Student: The target is a four helix bundle protein from the PVC group: MTIRRFEEIEGWQLARELTTQVYAVATRGAFAKDFGLRDQITRASGSAMHNIAEGFDGGSNAEFVKFLRYSQRSCSEVQSQLYVALDQSYISQDEFESIYEQAGKTHAKVGGFIRYLLRTKNQEP

The starting nanobody, numbered sequentially along its chain, is: QLQLVESGGGLVQAGGSMRLSCAASRNIRFYVMGWHRQAPGKQRELVAKIGFLGTYYADSVKGRFTISRDNTKNTVYLQMNSLKVEDTAVYYCAARDLLGEETYWGQGTQVTVSS

Co-folded model of the target and the binder:
């Protein structure tokens, strides 16, 4: 398998979906008027997505792995911020669970990609 | 399908140096690249490999051989220093997709170390 563009990376695709779900809730009702939290969570979800792209087009493979880990941290940040949105009744329990799960899937997929990239010592050629 | 073409082999005196090149037909960023060798009457053995971040060397070549790659040129190198007669072999470039399971081999290049 050859990856030529960052859009081909499944973790990026999942982070894009995460970002879409975050924006869908953060731009509605009372959530949209909490500028602090809205800014934090939209930035965190975008960072999960954009760090993958930035790392892919960066100058080294070591830097790519570092940026993939930054993407994972951003997923966790979104999950933490979702609790605040839930506690303020900005999102429903169903919305919380859906976005939380999407962030978890994104985190896991990126983690699996990192592990796959780093297992060289146990692989032939 | 990935194609690999080795070059740079030949005859060299013991104690000398030689650099092998392996040109790949496509981007090798997400491949584990390696060099194997096969001396007459012996089984093919791993010499060195280079992954996404790491390298590995057979004990017999540590400190003498260096594997490197240039992803912009789709090329892998084996710098061989302090060559010994026992390094005489056909050297093969190999590649395995980090994200798949298929292994690709080059045709080999002869290295002959004379005493």
């Amino acid at each position: 398998m050859t990856i030529r563009r960052f859009e081909e990376i499944e973790g990026w695709q999942l982070a894009r979906e995460l970002t879409t779900q975050v924006y869908a809730v953060a731009t509605r009702g009372a959530f949209a008027k909490d500028f602090g939290l809205r800014d934090q969570i939209t930035r965190a979800s975008g960072s999960a997505m954009h760090n993958i792209a930035e790392g892919f087009d960066g100058g080294s493979n070591a830097e790519f792995v570092k940026f993939l880990r930054y993407s994972q941290r951003s997923c966790s940040e979104v999950q933490s911020q979702l609790y605040v949105a839930l506690d303020q009744s900005y999102i429903s329990q169903d919305e919380f669970e859906s976005i939380y799960e999407q962030a978890g899937k994104t985190h896991a997929k990126v983690g699996g990609f990192i592990r796959y990239l780093l297992r060289t010592k146990n692989q032939e050629p | 399908q990935l194609q690999l073409v080795e070059s740079g082999g030949g005859l060299v005196q013991a104690g000398g140096s030689m650099r092998l090149s392996c040109a790949a037909s496509r981007n090798i960023r997400f491949y584990v690249m390696g060099w194997h060798r096969q001396a007459p009457g012996k089984q093919r053995e791993l010499v060195a490999k280079i992954g996404f971040l790491g390298t590995y060397y057979a004990d017999s070549v540590k400190g003498r051989f260096t594997i490197s790659r240039d992803n912009t040129k789709n090329t892998v190198y084996l710098q061989m220093n302090s060559l010994k007669v026992e390094d005489t072999a056909v050297y093969y470039c190999a590649a395995r997709d980090l994200l798949g399971e298929e292994t690709y081999w080059g045709q080999g290049t002869q290295v002959t170390v004379s005493s």

Tutor: Every structure and binding effect here is a computed prediction, not a measurement.

Student: What does V32L in CDR1 do?

Tutor: It is expected to enhance affinity. Val32 rests against Gln123 and Pro125 in the target's C-terminal tail. Leucine keeps both and reaches target Thr120, while binder Arg96 gains contact with Gln123. The longer side chain probably fills the space beside the tail better. This mutant becomes the working design.

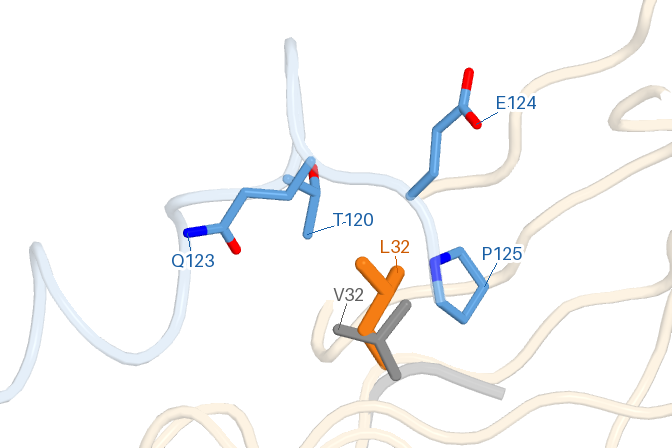
V32L beside target Thr120, Gln123, Glu124 and Pro125, with the old side chain gray, the new one orange and target residues blue. Only one of the repeated predictions is pictured each time, with dashes for its possible hydrogen bonds; a bond that most other predictions lack is treated as absent in the text.

Student: And L32N+F52L?

Tutor: That is computed to be strongly unfavorable, with no reliable binding pose. Asparagine puts a polar amide where Leu32 meets the tail. In CDR2, Phe52 lies against the target's helical residues Asn61, Phe64, Val65 and Leu117, which leucine may cover less well. Either edit could be responsible.

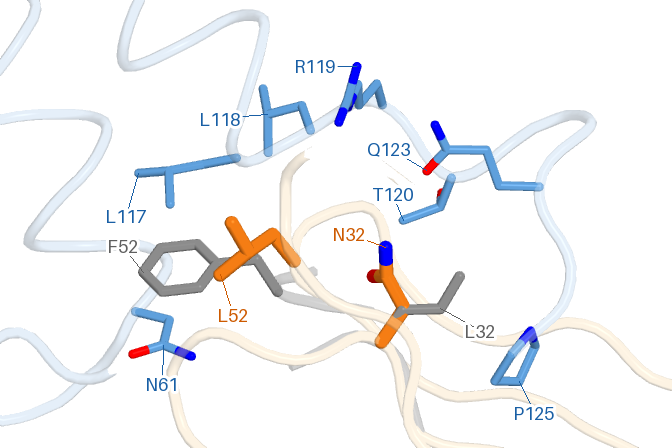
L32N+F52L laid onto the earlier pose, near target Asn61, Leu117, Thr120 and Pro125.

Student: What about A95W in CDR3?

Tutor: It is expected to reduce affinity sharply. Ala95 only grazes target Pro125, and with tryptophan the complex cannot be modelled with confidence. There may be no room for so large a ring, either against the target or within the nanobody.

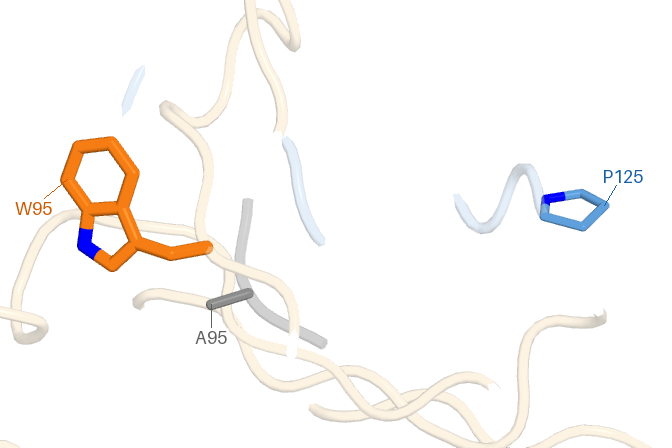
A95W beside target Pro125.

Student: How does N27L+G100F fare?

Tutor: It is computed to be unfavorable. Asn27 hardly meets target Thr2, whereas leucine lies against Thr2 and Arg4. Phe100 reaches target Met1, but Gly100's backbone hydrogen bond to target Arg119 disappears. The added packing may not repay the loss of that bond or of glycine's flexibility, though the edits are not separated.

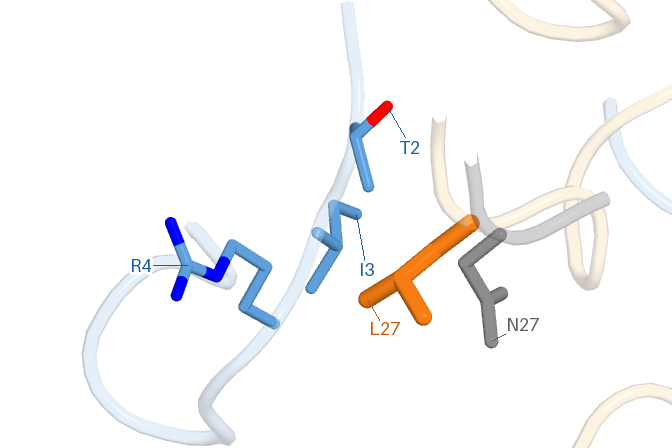
N27L with target Thr2, Ile3 and Arg4.

Student: What happens with Y31L+F52W?

Tutor: This mutant is expected to reduce affinity greatly and has no dependable pose. Tyr31 hydrogen-bonds to the backbone of target Met1, which a leucine side chain cannot do. Tryptophan stays aromatic but may be too bulky for Phe52's place on the helices. Their separate costs are unknown.

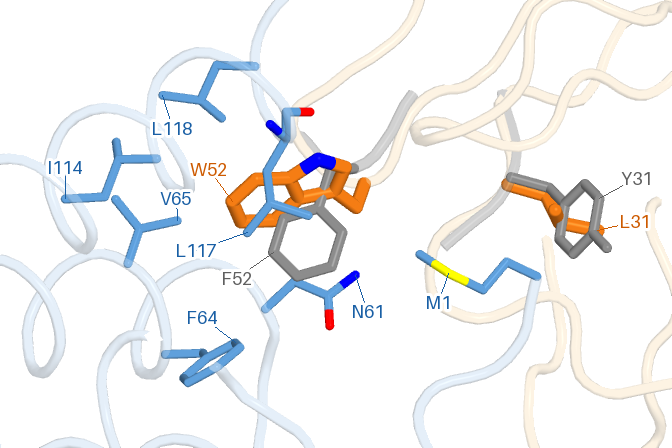
Y31L+F52W superimposed on the earlier pose, with target Met1, Asn61, Phe64, Val65 and Leu117.

Student: And R26D+G100T?

Tutor: The pair is computed to be favorable. Arg26 only brushes target Thr2, while aspartate forms a salt bridge with target Arg4, plausibly turning repulsion into attraction. Thr100 trades glycine's backbone bond to target Arg119 for contact with Met1. Neither edit can take sole credit, and both join Leu32 in the working design.

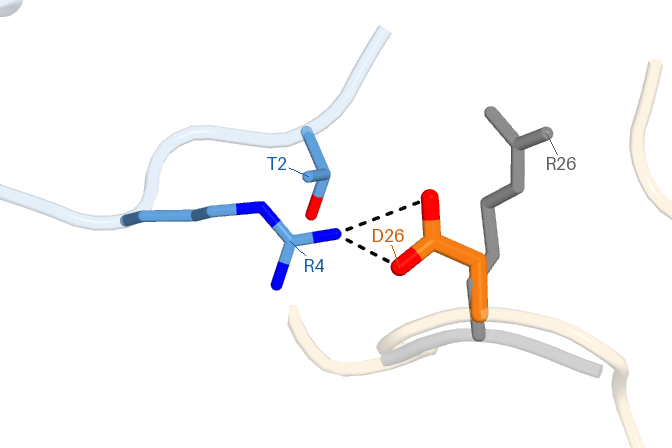
R26D with target Thr2 and Arg4.

Student: What does R29Y+L98F do?

Tutor: It is expected to reduce affinity substantially, and no convincing pose emerges. Arg29 hydrogen-bonds to target Asn61 and the backbone of Phe56, an arrangement a rigid tyrosine may not reproduce. Leu98 has only faint contact with target Tyr116 and Leu117, but that does not guarantee room for a ring.

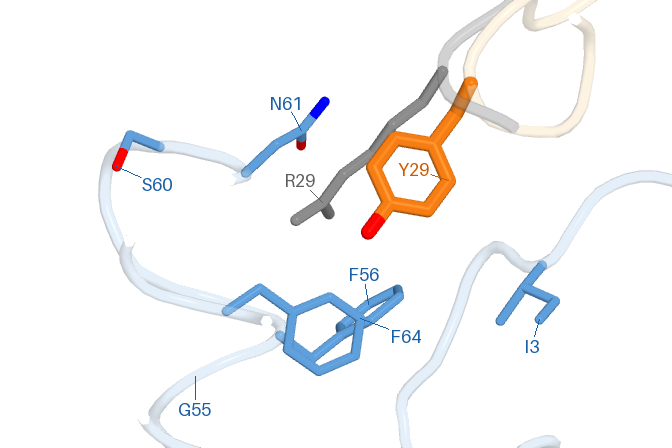
R29Y placed on the earlier pose, near target Phe56, Asn61 and Phe64.

Student: How about E101D?

Tutor: It is computed to be unfavorable. Both acids form a salt bridge with target Arg119, and binder Tyr31 even gains a hydrogen bond to the backbone of target Met1. The contacts do not explain the result, though the shorter aspartate might make its bridge with more strain.

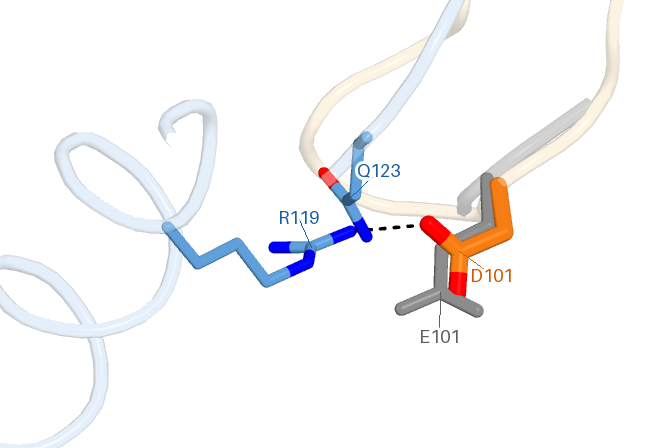
E101D with target Arg119 and Gln123.

Student: And R29Q+E101L?

Tutor: That is computed to be highly unfavorable, leaving the binder's placement uncertain. Glutamine can donate hydrogen bonds, but lacks the reach arginine has toward target Phe56 and Asn61. Leucine cannot keep Glu101's salt bridge with target Arg119. Either change, or both, could matter.

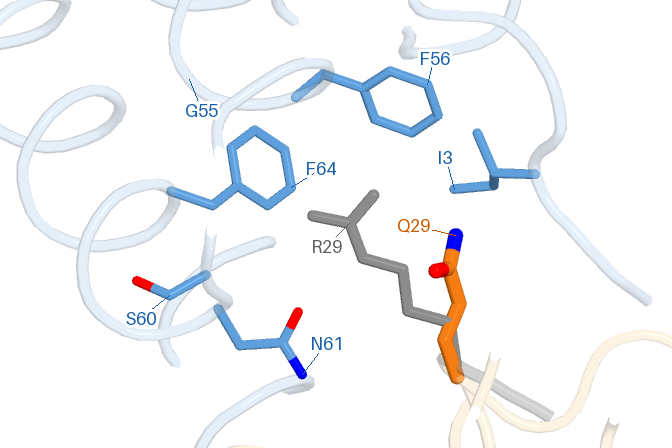
R29Q laid onto the earlier pose, beside target Phe56, Ser60 and Asn61.

Student: What comes of F52S+R96S?

Tutor: It is expected to reduce affinity markedly, with no trustworthy pose. Serine is probably too small and polar to replace Phe52 against target Phe64, Val65 and Leu117. The mutant also gives up Arg96, which lies along target Gln123 and Pro125 and hydrogen-bonds to the backbone of Glu124, so two regions change at once.

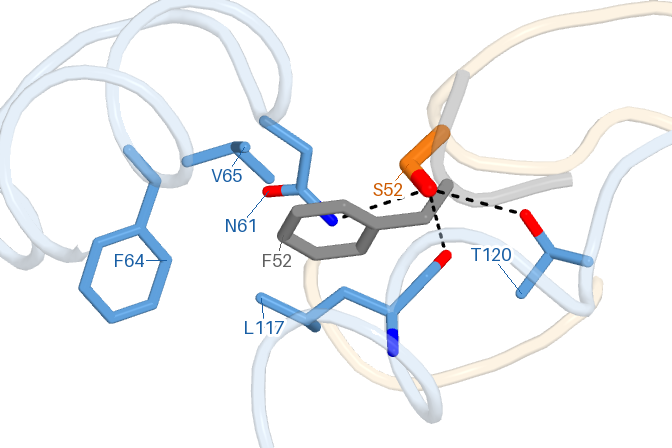
F52S with target Asn61, Phe64, Val65 and Leu117.

Student: What about L32V+T100G?

Tutor: Restoring these starting residues is computed to be strongly unfavorable, and no pose is well supported. In the working design, Leu32 meets target Pro125 and Thr100 meets target Met1. This mutant is simply the starting sequence plus Asp26, which suggests that the aspartate is not enough without one or both of its companions.

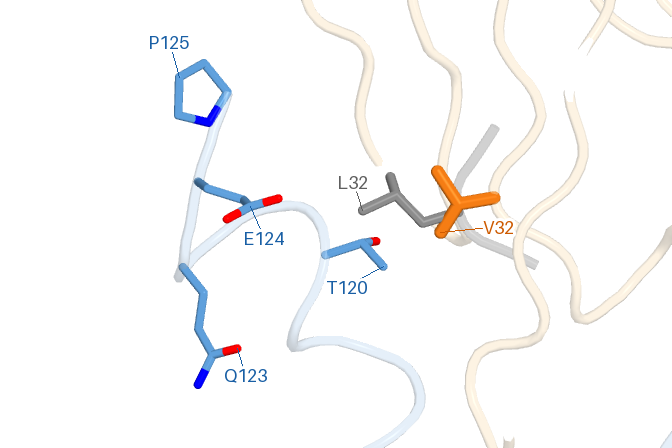
L32V beside target Thr120, Gln123, Glu124 and Pro125.

Student: How does Y56D+L99F fare?

Tutor: It is expected to enhance affinity. Leu99 in CDR3 sits against target Ile3, Phe113 and Tyr116; phenylalanine keeps these and adds Met1 and Leu117. A broad ring plausibly suits this hydrophobic, partly aromatic patch. Binder position 56 has no lasting target contact before or after, although an indirect contribution remains possible. Both edits enter the working design.

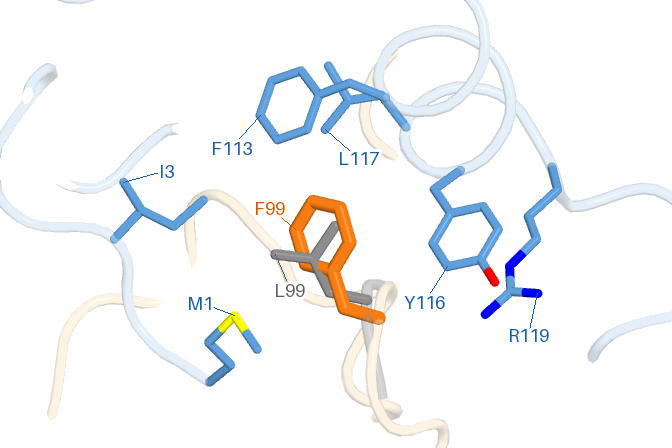
L99F among target Met1, Ile3, Phe113, Tyr116 and Leu117.

Student: And R29I+Y31R?

Tutor: This pair is computed to be very unfavorable. Isoleucine loses Arg29's hydrogen bonds to target Phe56 and Asn61, and Arg31 only skims target Thr2, much as tyrosine does. Binder Asp97 and Phe99 also let go of target Met1. New hydrogen bonds from binder Asn71 to target Asn61, and from binder Leu98's backbone to target Tyr116, apparently do not compensate.

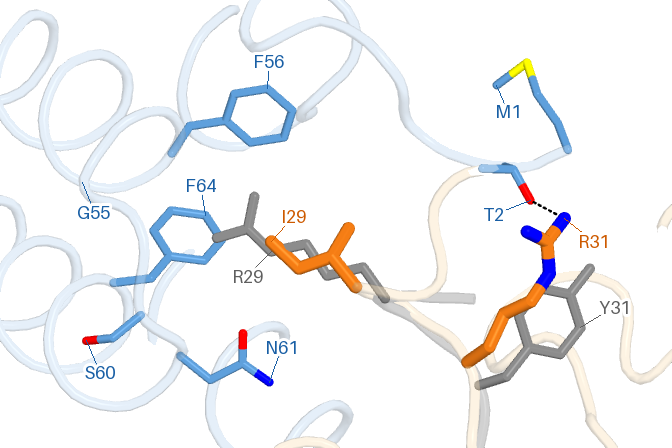
R29I+Y31R with target Met1, Thr2, Phe56 and Asn61.

Student: What does D26R+R96T do?

Tutor: It is expected to reduce affinity sharply. Arg26 has no stable contact to replace the salt bridge with target Arg4. Thr96 touches target Pro125 but loses arginine's contact with Gln123 and its bond to the Glu124 backbone. Binder Arg29 gains contact with target Phe64, yet binder Asp97 and Phe99 lose target Met1. The hold on both ends of the target seems to suffer.

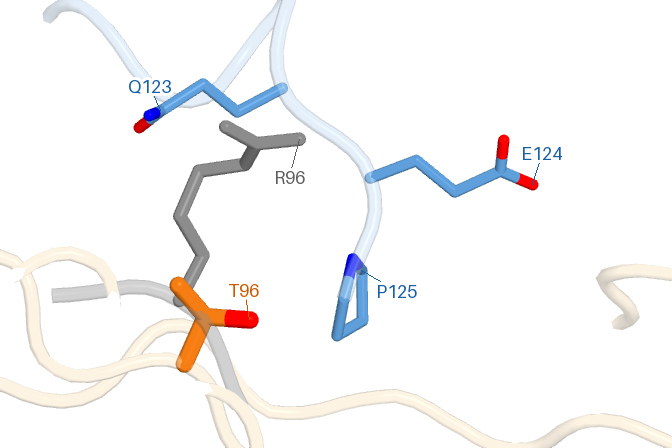
R96T beside target Gln123, Glu124 and Pro125.

Student: What about R96S+T100D?

Tutor: That is computed to be strongly unfavorable. Ser96 hydrogen-bonds to target Gln123 and meets Pro125, but the bond to the Glu124 backbone goes. Binder Leu32 and Leu46 lose target Glu124 and Pro125, respectively, suggesting a looser tail. Binder position 100 scarcely reaches target Met1 with either side chain, though the added charge could also matter.

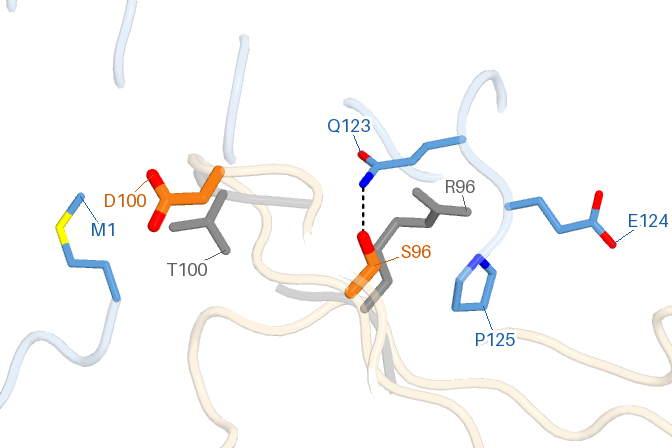
R96S+T100D with target Met1, Gln123, Glu124 and Pro125.

Student: And G34A+F52Y?

Tutor: It is expected to reduce affinity greatly. Tyr52 keeps phenylalanine's contacts and adds a hydrogen bond to target Asn61. Meanwhile, binder Arg29 loses its own bond to Asn61 while settling against target Phe56, and binder Leu32 and Leu46 lose target Glu124. Ala34, like glycine, just grazes target Pro125. The hydroxyl may compete with Arg29, or the new methyl may shift the residues holding the tail.

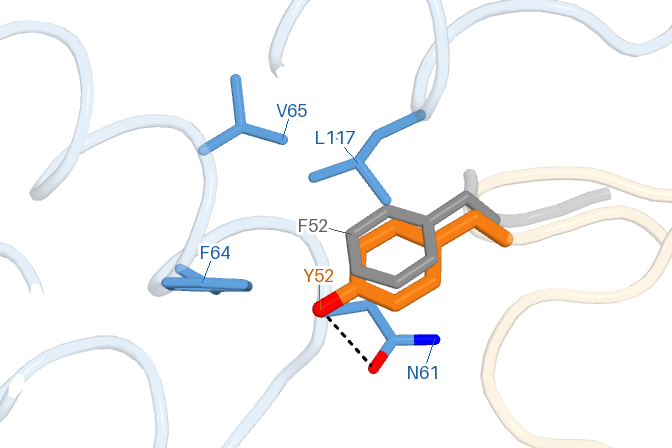
F52Y with target Asn61, Phe64, Val65 and Leu117.

Student: Which design comes out best overall?

Tutor: The working design carrying R26D+V32L+Y56D+L99F+G100T. It is computed to be far more favorable than the start, and its interface is predicted with confidence.

Its sequence is: QLQLVESGGGLVQAGGSMRLSCAASDNIRFYLMGWHRQAPGKQRELVAKIGFLGTDYADSVKGRFTISRDNTKNTVYLQMNSLKVEDTAVYYCAARDLFTEETYWGQGTQVTVSS

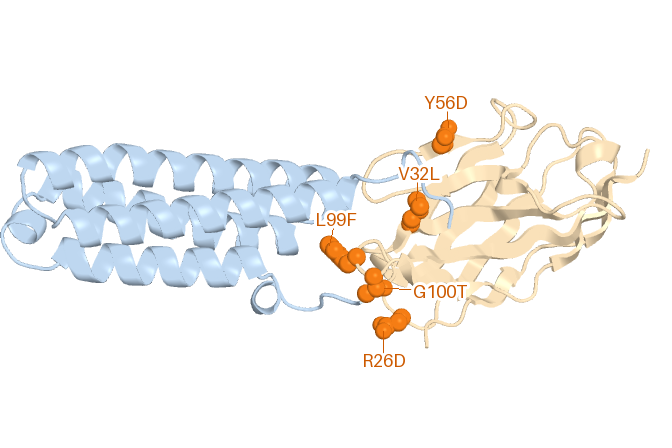
The final complex, with the target pale blue, the binder pale orange and side chains that differ from the start as orange spheres.

Student: So what does this target want from a binder?

Tutor: The predictions favor hydrophobic cover on its helices and nearby N-terminus. Binder Phe30 and Phe52 share target Phe64 and Leu117, with binder Leu53 alongside, and binder Phe99 spans target Ile3, Phe113 and Tyr116. At the target's tail, they favor leucine over valine at binder position 32, with the long, basic Lys49 and Arg96 bonding to the tail's backbone.

Around that packing, the favored design uses Arg29 to hydrogen-bond to target Phe56 and Asn61, and Asp97 to hold target Met1. Its acids Asp26 and Glu101 face target Arg4 and Arg119, respectively.

The clearest things to avoid in the binder are tryptophan at 95 and the shorter acid at 101. Every mutant replacing Arg29, Phe52 or Arg96 is also computed to be strongly unfavorable, although each carries a second edit. The predictions favor keeping those side chains, even when a substitute offers a new contact.